The target is an NADPH-dependent oxidoreductase from a Chitinophagaceae bacterium.

Target sequence: MIRKYTGETIRPAKDKMITIISGTDRKNSITRDVVLEYHRILRERGENTKVLLLDEVDMTHRDGFFEEVEKEVLIPAEKFIIISPEYNGSYPGILKLMIDHSDVKKVWWHKPVLLTGVSTGRAGNLRGMDHLTGSLLHMKMRVHHNRLPISSVDKLMKDGMFTDAKTVEVIGQQLDEFLLK

Starting minibinder: MEIKKELKEIAKKGKKFLYKVVFEDENGNVWSTIFFSAKNDGEREKAVKKFEKLKKQFLKKEKKR

The predicted pose of the binder on its target:
Amino acid sequence: MIRKYTGETIRPAKDKMITIISGTDRKNSITRDVVLEYHRILRERGENTKVLLLDEVDMTHRDGFFEEVEKEVLIPAEKFIIISPEYNGSYPGILKLMIDHSDVKKVWWHKPVLLTGVSTGRAGNLRGMDHLTGSLLHMKMRVHHNRLPISSVDKLMKDGMFTDAKTVEVIGQQLDEFLLK
Amino acid sequence: MEIKKELKEIAKKGKKFLYKVVFEDENGNVWSTIFFSAKNDGEREKAVKKFEKLKKQFLKKEKKR
């Protein structure tokens, strides 16, 4: 364990909430596993992270449930991480529905967002991340440049954890850049 | 380290309930917060079992470092 005094003096920055969104409603998806791995990595670094799993709560309609989730993990978020697969050459429609129903100014405006694409094939959701970036920029978000495609993701994970050390290293570098502290 | 689970009903609409599950260590540090909805006790219990698995994974990872 190595802990620098300068790291401890930036505790208020560690209290800033990061919301990690799983952009699919498929149950037991590998996308969900990747979200949970990002969560674990960030928590080990002392970051204040929350997880929004769209396979566990229906965010496709604006109702009282939507409003409670929005109030608790969307509006208070200082930063977002969105992890999604590619559906039909784009990002999943349920993610767009959540965005369309949200209070855009309170939730998204001017906030940093990191994108990670996942696929079992070679593409890594490059096209879906490009499409999503356009929407996020329209909402005045600060889209981080390191939009990481994780291709063949099923071969990089076992039991919900990354087994490939190089992938973990690349994710670590992505997160270092995004968090710039 | 022992991670404690806190399950809270956040909202209710008809038969559907919105829940929050929070995992905290003995010092009150939050390790995970997950929202889910359930229509009945069976769905709620199934979800809780799923998230207990997640708690066990956190414990295993911490011991391995």

All structures and effects described here are a model's predictions, plausible but not verified by experiment.

## Step 1: strands 2 and 3

K16→I/S32→R is predicted to render the starting binder less sticky toward the target. Neither version settles into a reliable placement, so contacts cannot explain the difference. The starting sequence remains the working design.

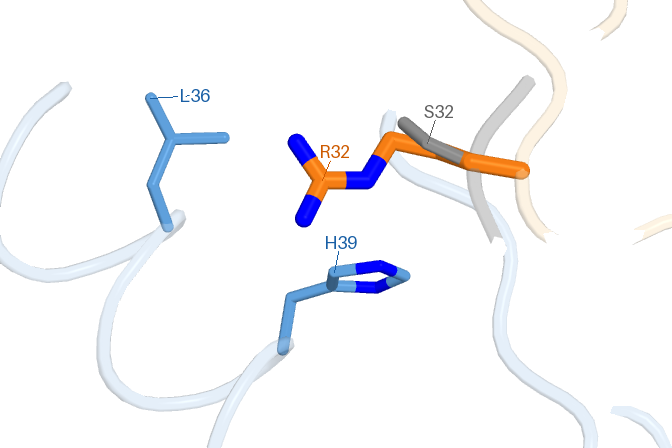
S32→R near target L36 and H39, with the old side chain gray, the new one orange and target residues blue. Each close-up shows one of several predicted models, with close polar atoms joined by dashes; a bond that most other predictions lack is treated as absent in the text.

## Step 2: helix position 54

Computed for L54→E: tighter binding to the target. The binder now takes up a definite position, with the new glutamate on its helix forming a salt bridge to target R32 and resting against target L36. A charge pair that leucine cannot make probably helps locate the helix. The mutation is kept.

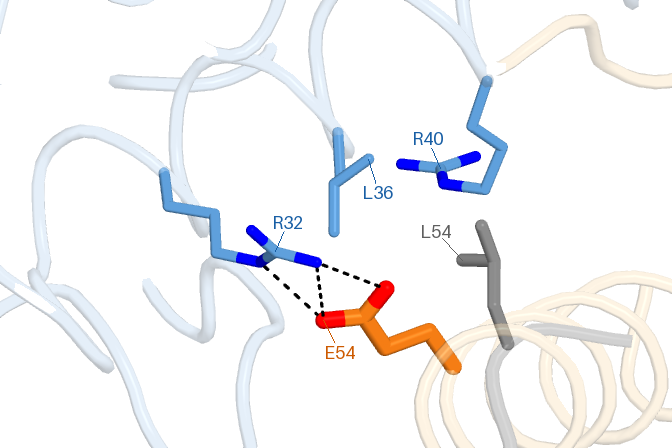
L54→E with target R32, L36 and R40.

## Step 3: positions 29 and 50

The N29→S/K50→I variant, built from the working design, is predicted to be a much weaker binder. Loop residue N29 has no lasting target contact, whereas binder K50, on the helix, pairs with target E56 despite lying near the positive target R32. The variant has no dependable placement. Losing that salt bridge is the likelier cause, though the mutations are not tested separately. Both are dropped.

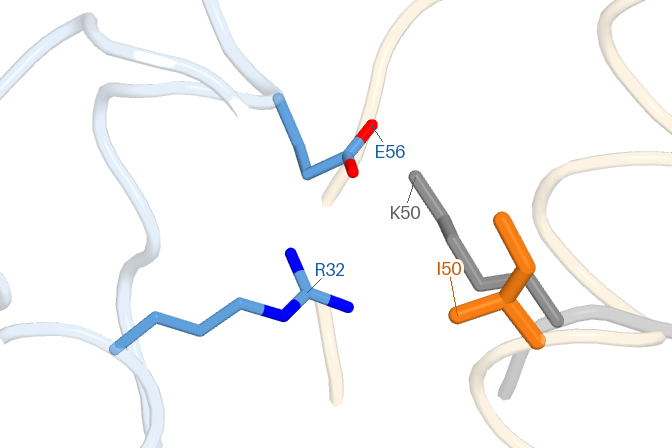
Binder K50→I with target R32 and E56.

## Step 4: strands 1 and 2

In the model, A11→W/L18→N makes the binder less sticky. Beforehand, both residues lie against target F65, and L18 also meets target E68 and V69; afterward, the binder's position is uncertain. Asparagine may suit this largely nonpolar patch poorly, or tryptophan may crowd it. Neither is kept.

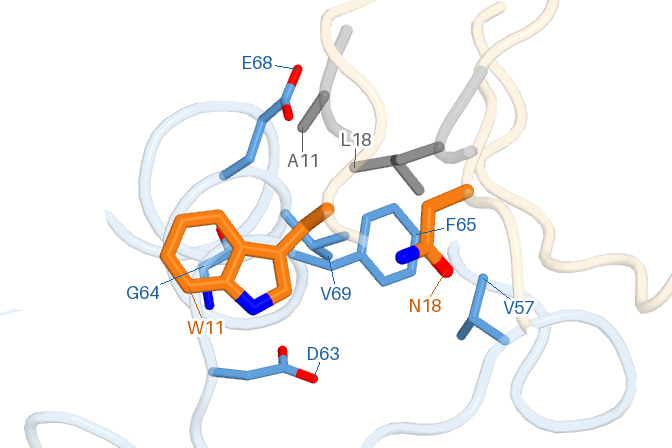
L18→N and A11→W with target V57, D63, G64, F65, E68 and V69.

## Step 5: loop charges

For D25→G/K61→E, computed binding is essentially unaltered. Glycine gives up a salt bridge to target R43. Glutamate at 61 still touches target R40 and M161 and removes a like-charge pairing with R40, but loses a salt bridge to target E37 and a hydrogen bond to the target G160 backbone. Elsewhere, binder Q57 meets target M161, and binder R65 pairs with target E44. Gains and losses appear to cancel, and the working design stands.

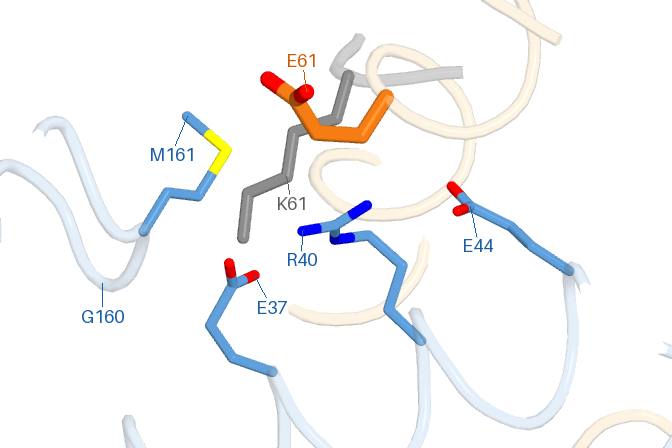
K61→E with target E37, R40, E44, G160 and M161.

## Step 6: positions 11, 17 and 57

Built from the working design, A11→H/F17→K/Q57→R is the stronger binder in the model. Histidine extends position 11's contact from target F65 to G64 and E68, while position 17 only grazes F65 either way. On the helix, arginine retains glutamine's hydrogen bond to the target D159 backbone, adds a salt bridge to target D33 and lies along the target's D159–M161 loop. Binder K13 stops packing against target D63.

Longer reach at 11 and 57 plausibly helps, but no single mutation can be credited. All three carry forward.

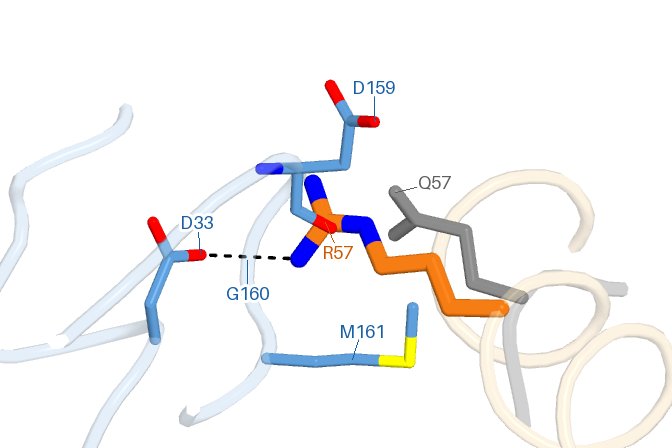
Q57→R with target D33, D159, G160 and M161.

## Step 7: ring side chains

H11→Q/F51→L/F58→I is expected to leave the binder less sticky. Glutamine hydrogen-bonds to the backbone of target G64 and F65 but no longer reaches E68. On the helix, L51 loses phenylalanine's contact with target E56 and only brushes target R32 and L53, while I58 still meets target R40. Binder K50 gains a hydrogen bond to target N28, and binder R57 loses its packing against target D159. The new hydrogen bonds seem not to repay the lost packing, and the variant is set aside.

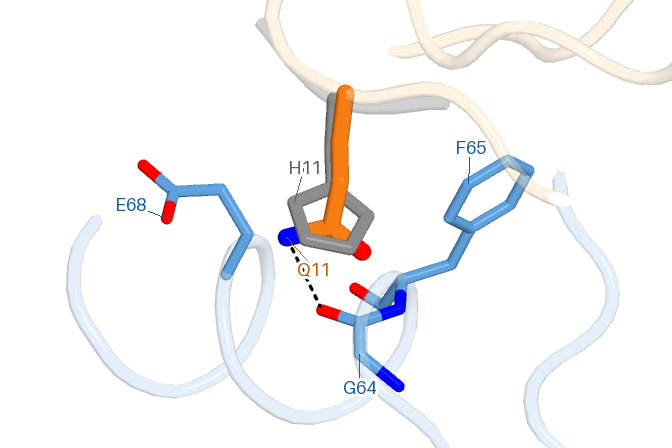
H11→Q with target G64, F65 and E68.

## Step 8: strand position 33

Computed for T33→Q: about the same binding. Either polar side chain rests against target K50. Binder K50 gains a hydrogen bond to target N28 while binder W31 loses packing against target H39, possibly an even trade. Threonine stays.

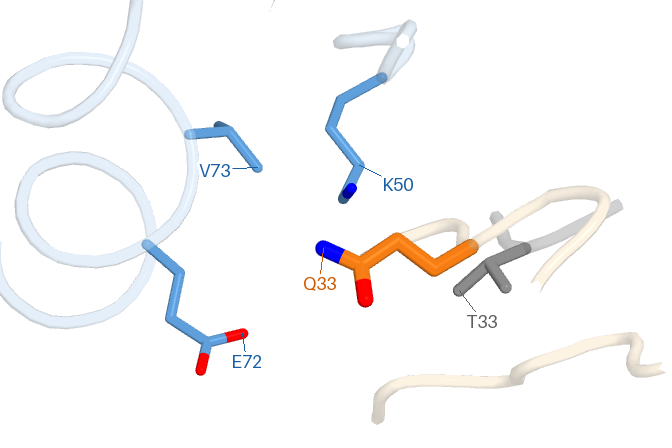
T33→Q with target K50, E72 and V73.

## Step 9: the helix and following loop

The F58→A/K61→I variant of the working design is predicted to be the stronger binder. Alanine still touches target R40, so that contact needs no ring. Isoleucine keeps lysine's contact with target M161 and packs against R40 without bringing a positive charge beside it, which may account for some of the gain. Binder D25 also pairs with target R43, although binder R65 now approaches the like-charged R40. Both mutations are kept.

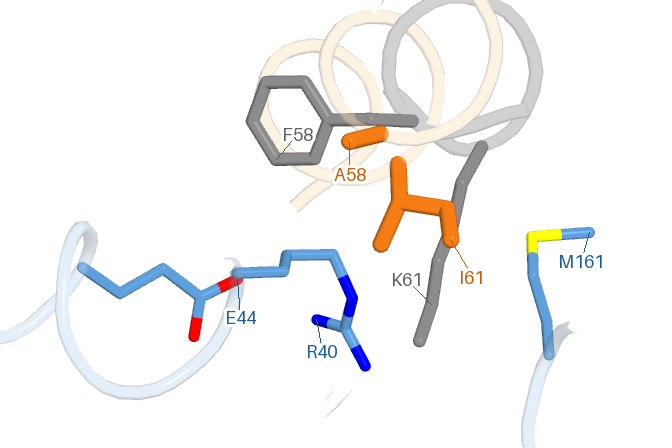
K61→I and F58→A with target R40, E44 and M161.

## Step 10: positions 35, 61 and 62

F35→N/I61→T/E62→Q renders the modelled binder far less sticky. In the working design, F35 on strand 3 covers target V69, E72 and V73, I61 meets target R40 and M161, and E62 sits against the like-charged target E44. The variant cannot be placed reliably. Removing an aromatic ring from the valines is a plausible cause, though it is not isolated here. None of the mutations is retained.

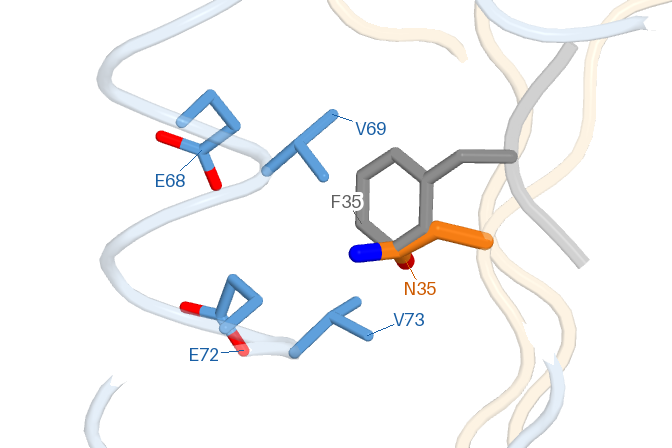
F35→N with target E68, V69, E72 and V73.

## Step 11: positions 29 and 55

For N29→E/K55→A, the prediction is tighter binding. Neither loop position 29 nor helix position 55 consistently touches the target, before or after. Elsewhere, binder W31 gains packing against target R40, binder E62 is relieved of its like-charge encounter with target E44, and binder D25 loses its bridge to target R43. The benefit is presumably indirect. Both mutations carry forward.

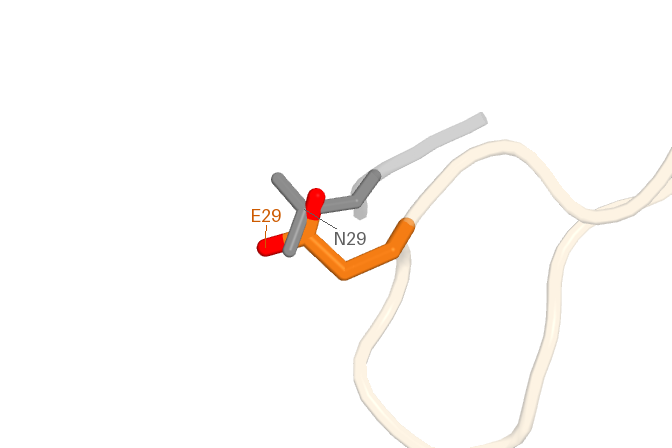
N29→E, with no target residue close enough to draw.

## Step 12: position 33 revisited

The T33→Q variant, built from the current working design, is predicted to be the weaker binder. Contact with target K50 again persists, but binder W31 loses its packing against target R40. Glutamine disturbs W31 in both steps that test it, so its cost may depend on which W31 contact is at stake. Threonine stays.

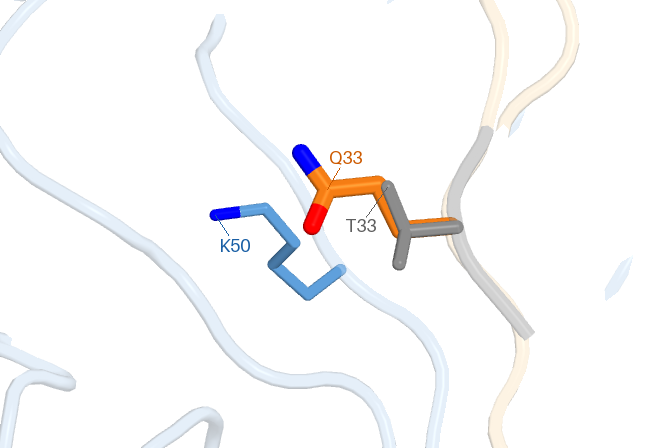
T33→Q with target K50.

## Step 13: larger nonpolar side chains

V30→I/L59→F is predicted to make the binder much less sticky. Loop position 30 keeps its backbone hydrogen bond to target R43, and helix position 59 has no persistent target contact in either form. The contacts do not explain the loss, and both mutations are dropped.

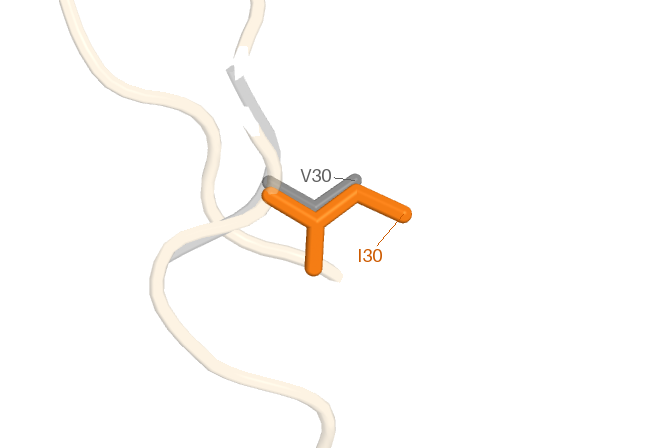
V30→I, with no target residue near enough to show.

## Step 14: across the strands

Computed for binder I10→L/K20→M/S37→I: weaker binding. Isoleucine at 10 rests on target E68, whereas leucine only skims E68 and E72. Uncharged methionine loses K20's salt bridge to target E72. I37 preserves the backbone hydrogen bond with target E56 and the contact with target F65, and adds target V57.

Binder K13 also loses its bridge to target D63, and binder F35 and F36 come away from target V69 and E56, respectively. The added nonpolar contact apparently cannot offset these losses, and the working design stands.

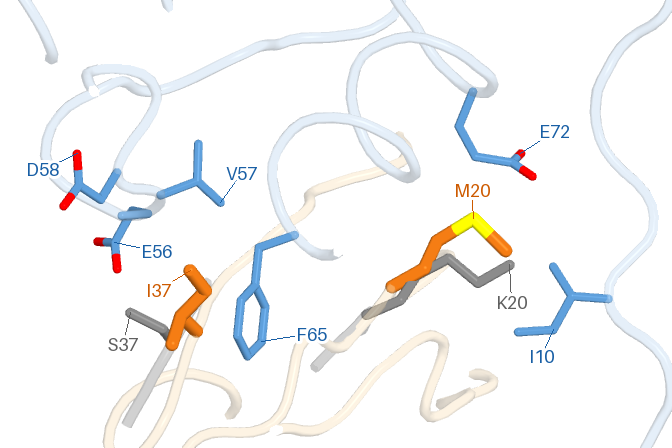
S37→I and K20→M with target I10, E56, V57, D58, F65 and E72.

## Step 15: positions 23 and 45

Made from the working design, F23→A/E45→K is by far the weaker binder in the model. Neither position, on strand 2 and the helix respectively, holds a target contact before or after. Yet binder W31 and F51 lose their packing against target R40 and E56, and binder E62 again nears target E44, although binder S32 gains a hydrogen bond to target H39. The mutations may disturb the binder's own fold. Neither is kept.

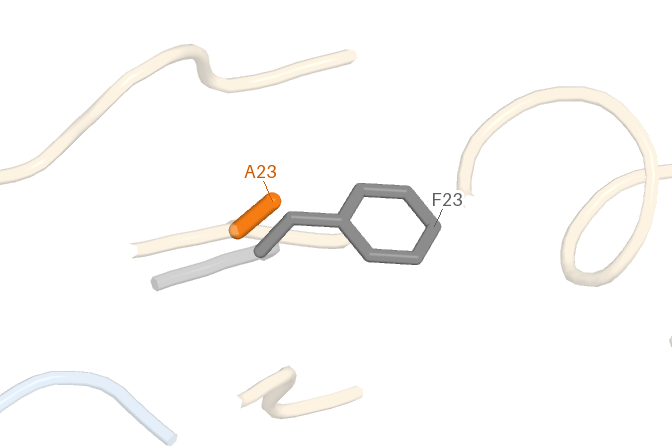
F23→A, with no target residue within drawing range.

## The resulting design

The best design comes from step 11 and carries A11→H/F17→K/N29→E/L54→E/K55→A/Q57→R/F58→A/K61→I. It is predicted to bind far better than the start, with a confidently modelled interface.

Final sequence: MEIKKELKEIHKKGKKKLYKVVFEDENGEVWSTIFFSAKNDGEREKAVKKFEKEAKRALKIEKKR

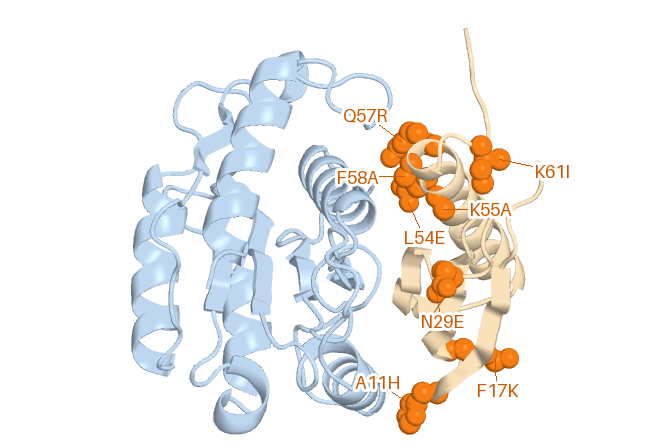
The final complex, with the target pale blue, the binder pale orange and side chains that differ from the start as orange spheres.

## What this target wants

On the binder's strands, the predictions favor nonpolar side chains at I10, L18 and F35, together with histidine at 11, against the target helix spanning G64 to V73. Lysines at 13 and 20 flank this patch, pairing with target D63 and E72. Aromatic W31 lies against target H39, R40 and R43, and binder positions 30, 31 and 37 supply backbone hydrogen bonds.

On the binder's helix, they favor an acid at 54 facing target R32, the only gain traced to a single mutation. They also favor lysine at 50 and phenylalanine at 51 beside target E56, and arginine at 57 along the target's D159–M161 loop. Near target R40, alanine at 58 with isoleucine at 61 fares well, although 61 is not among the final design's contacts.

The modelled losses, mostly from combined mutations, argue against making 18 or 35 polar, removing the charge at 20 or 50, or placing glutamine at 33. Binder positions away from the interface, such as 23, 45 and 59, also deserve caution, since changes there accompany some of the largest predicted losses.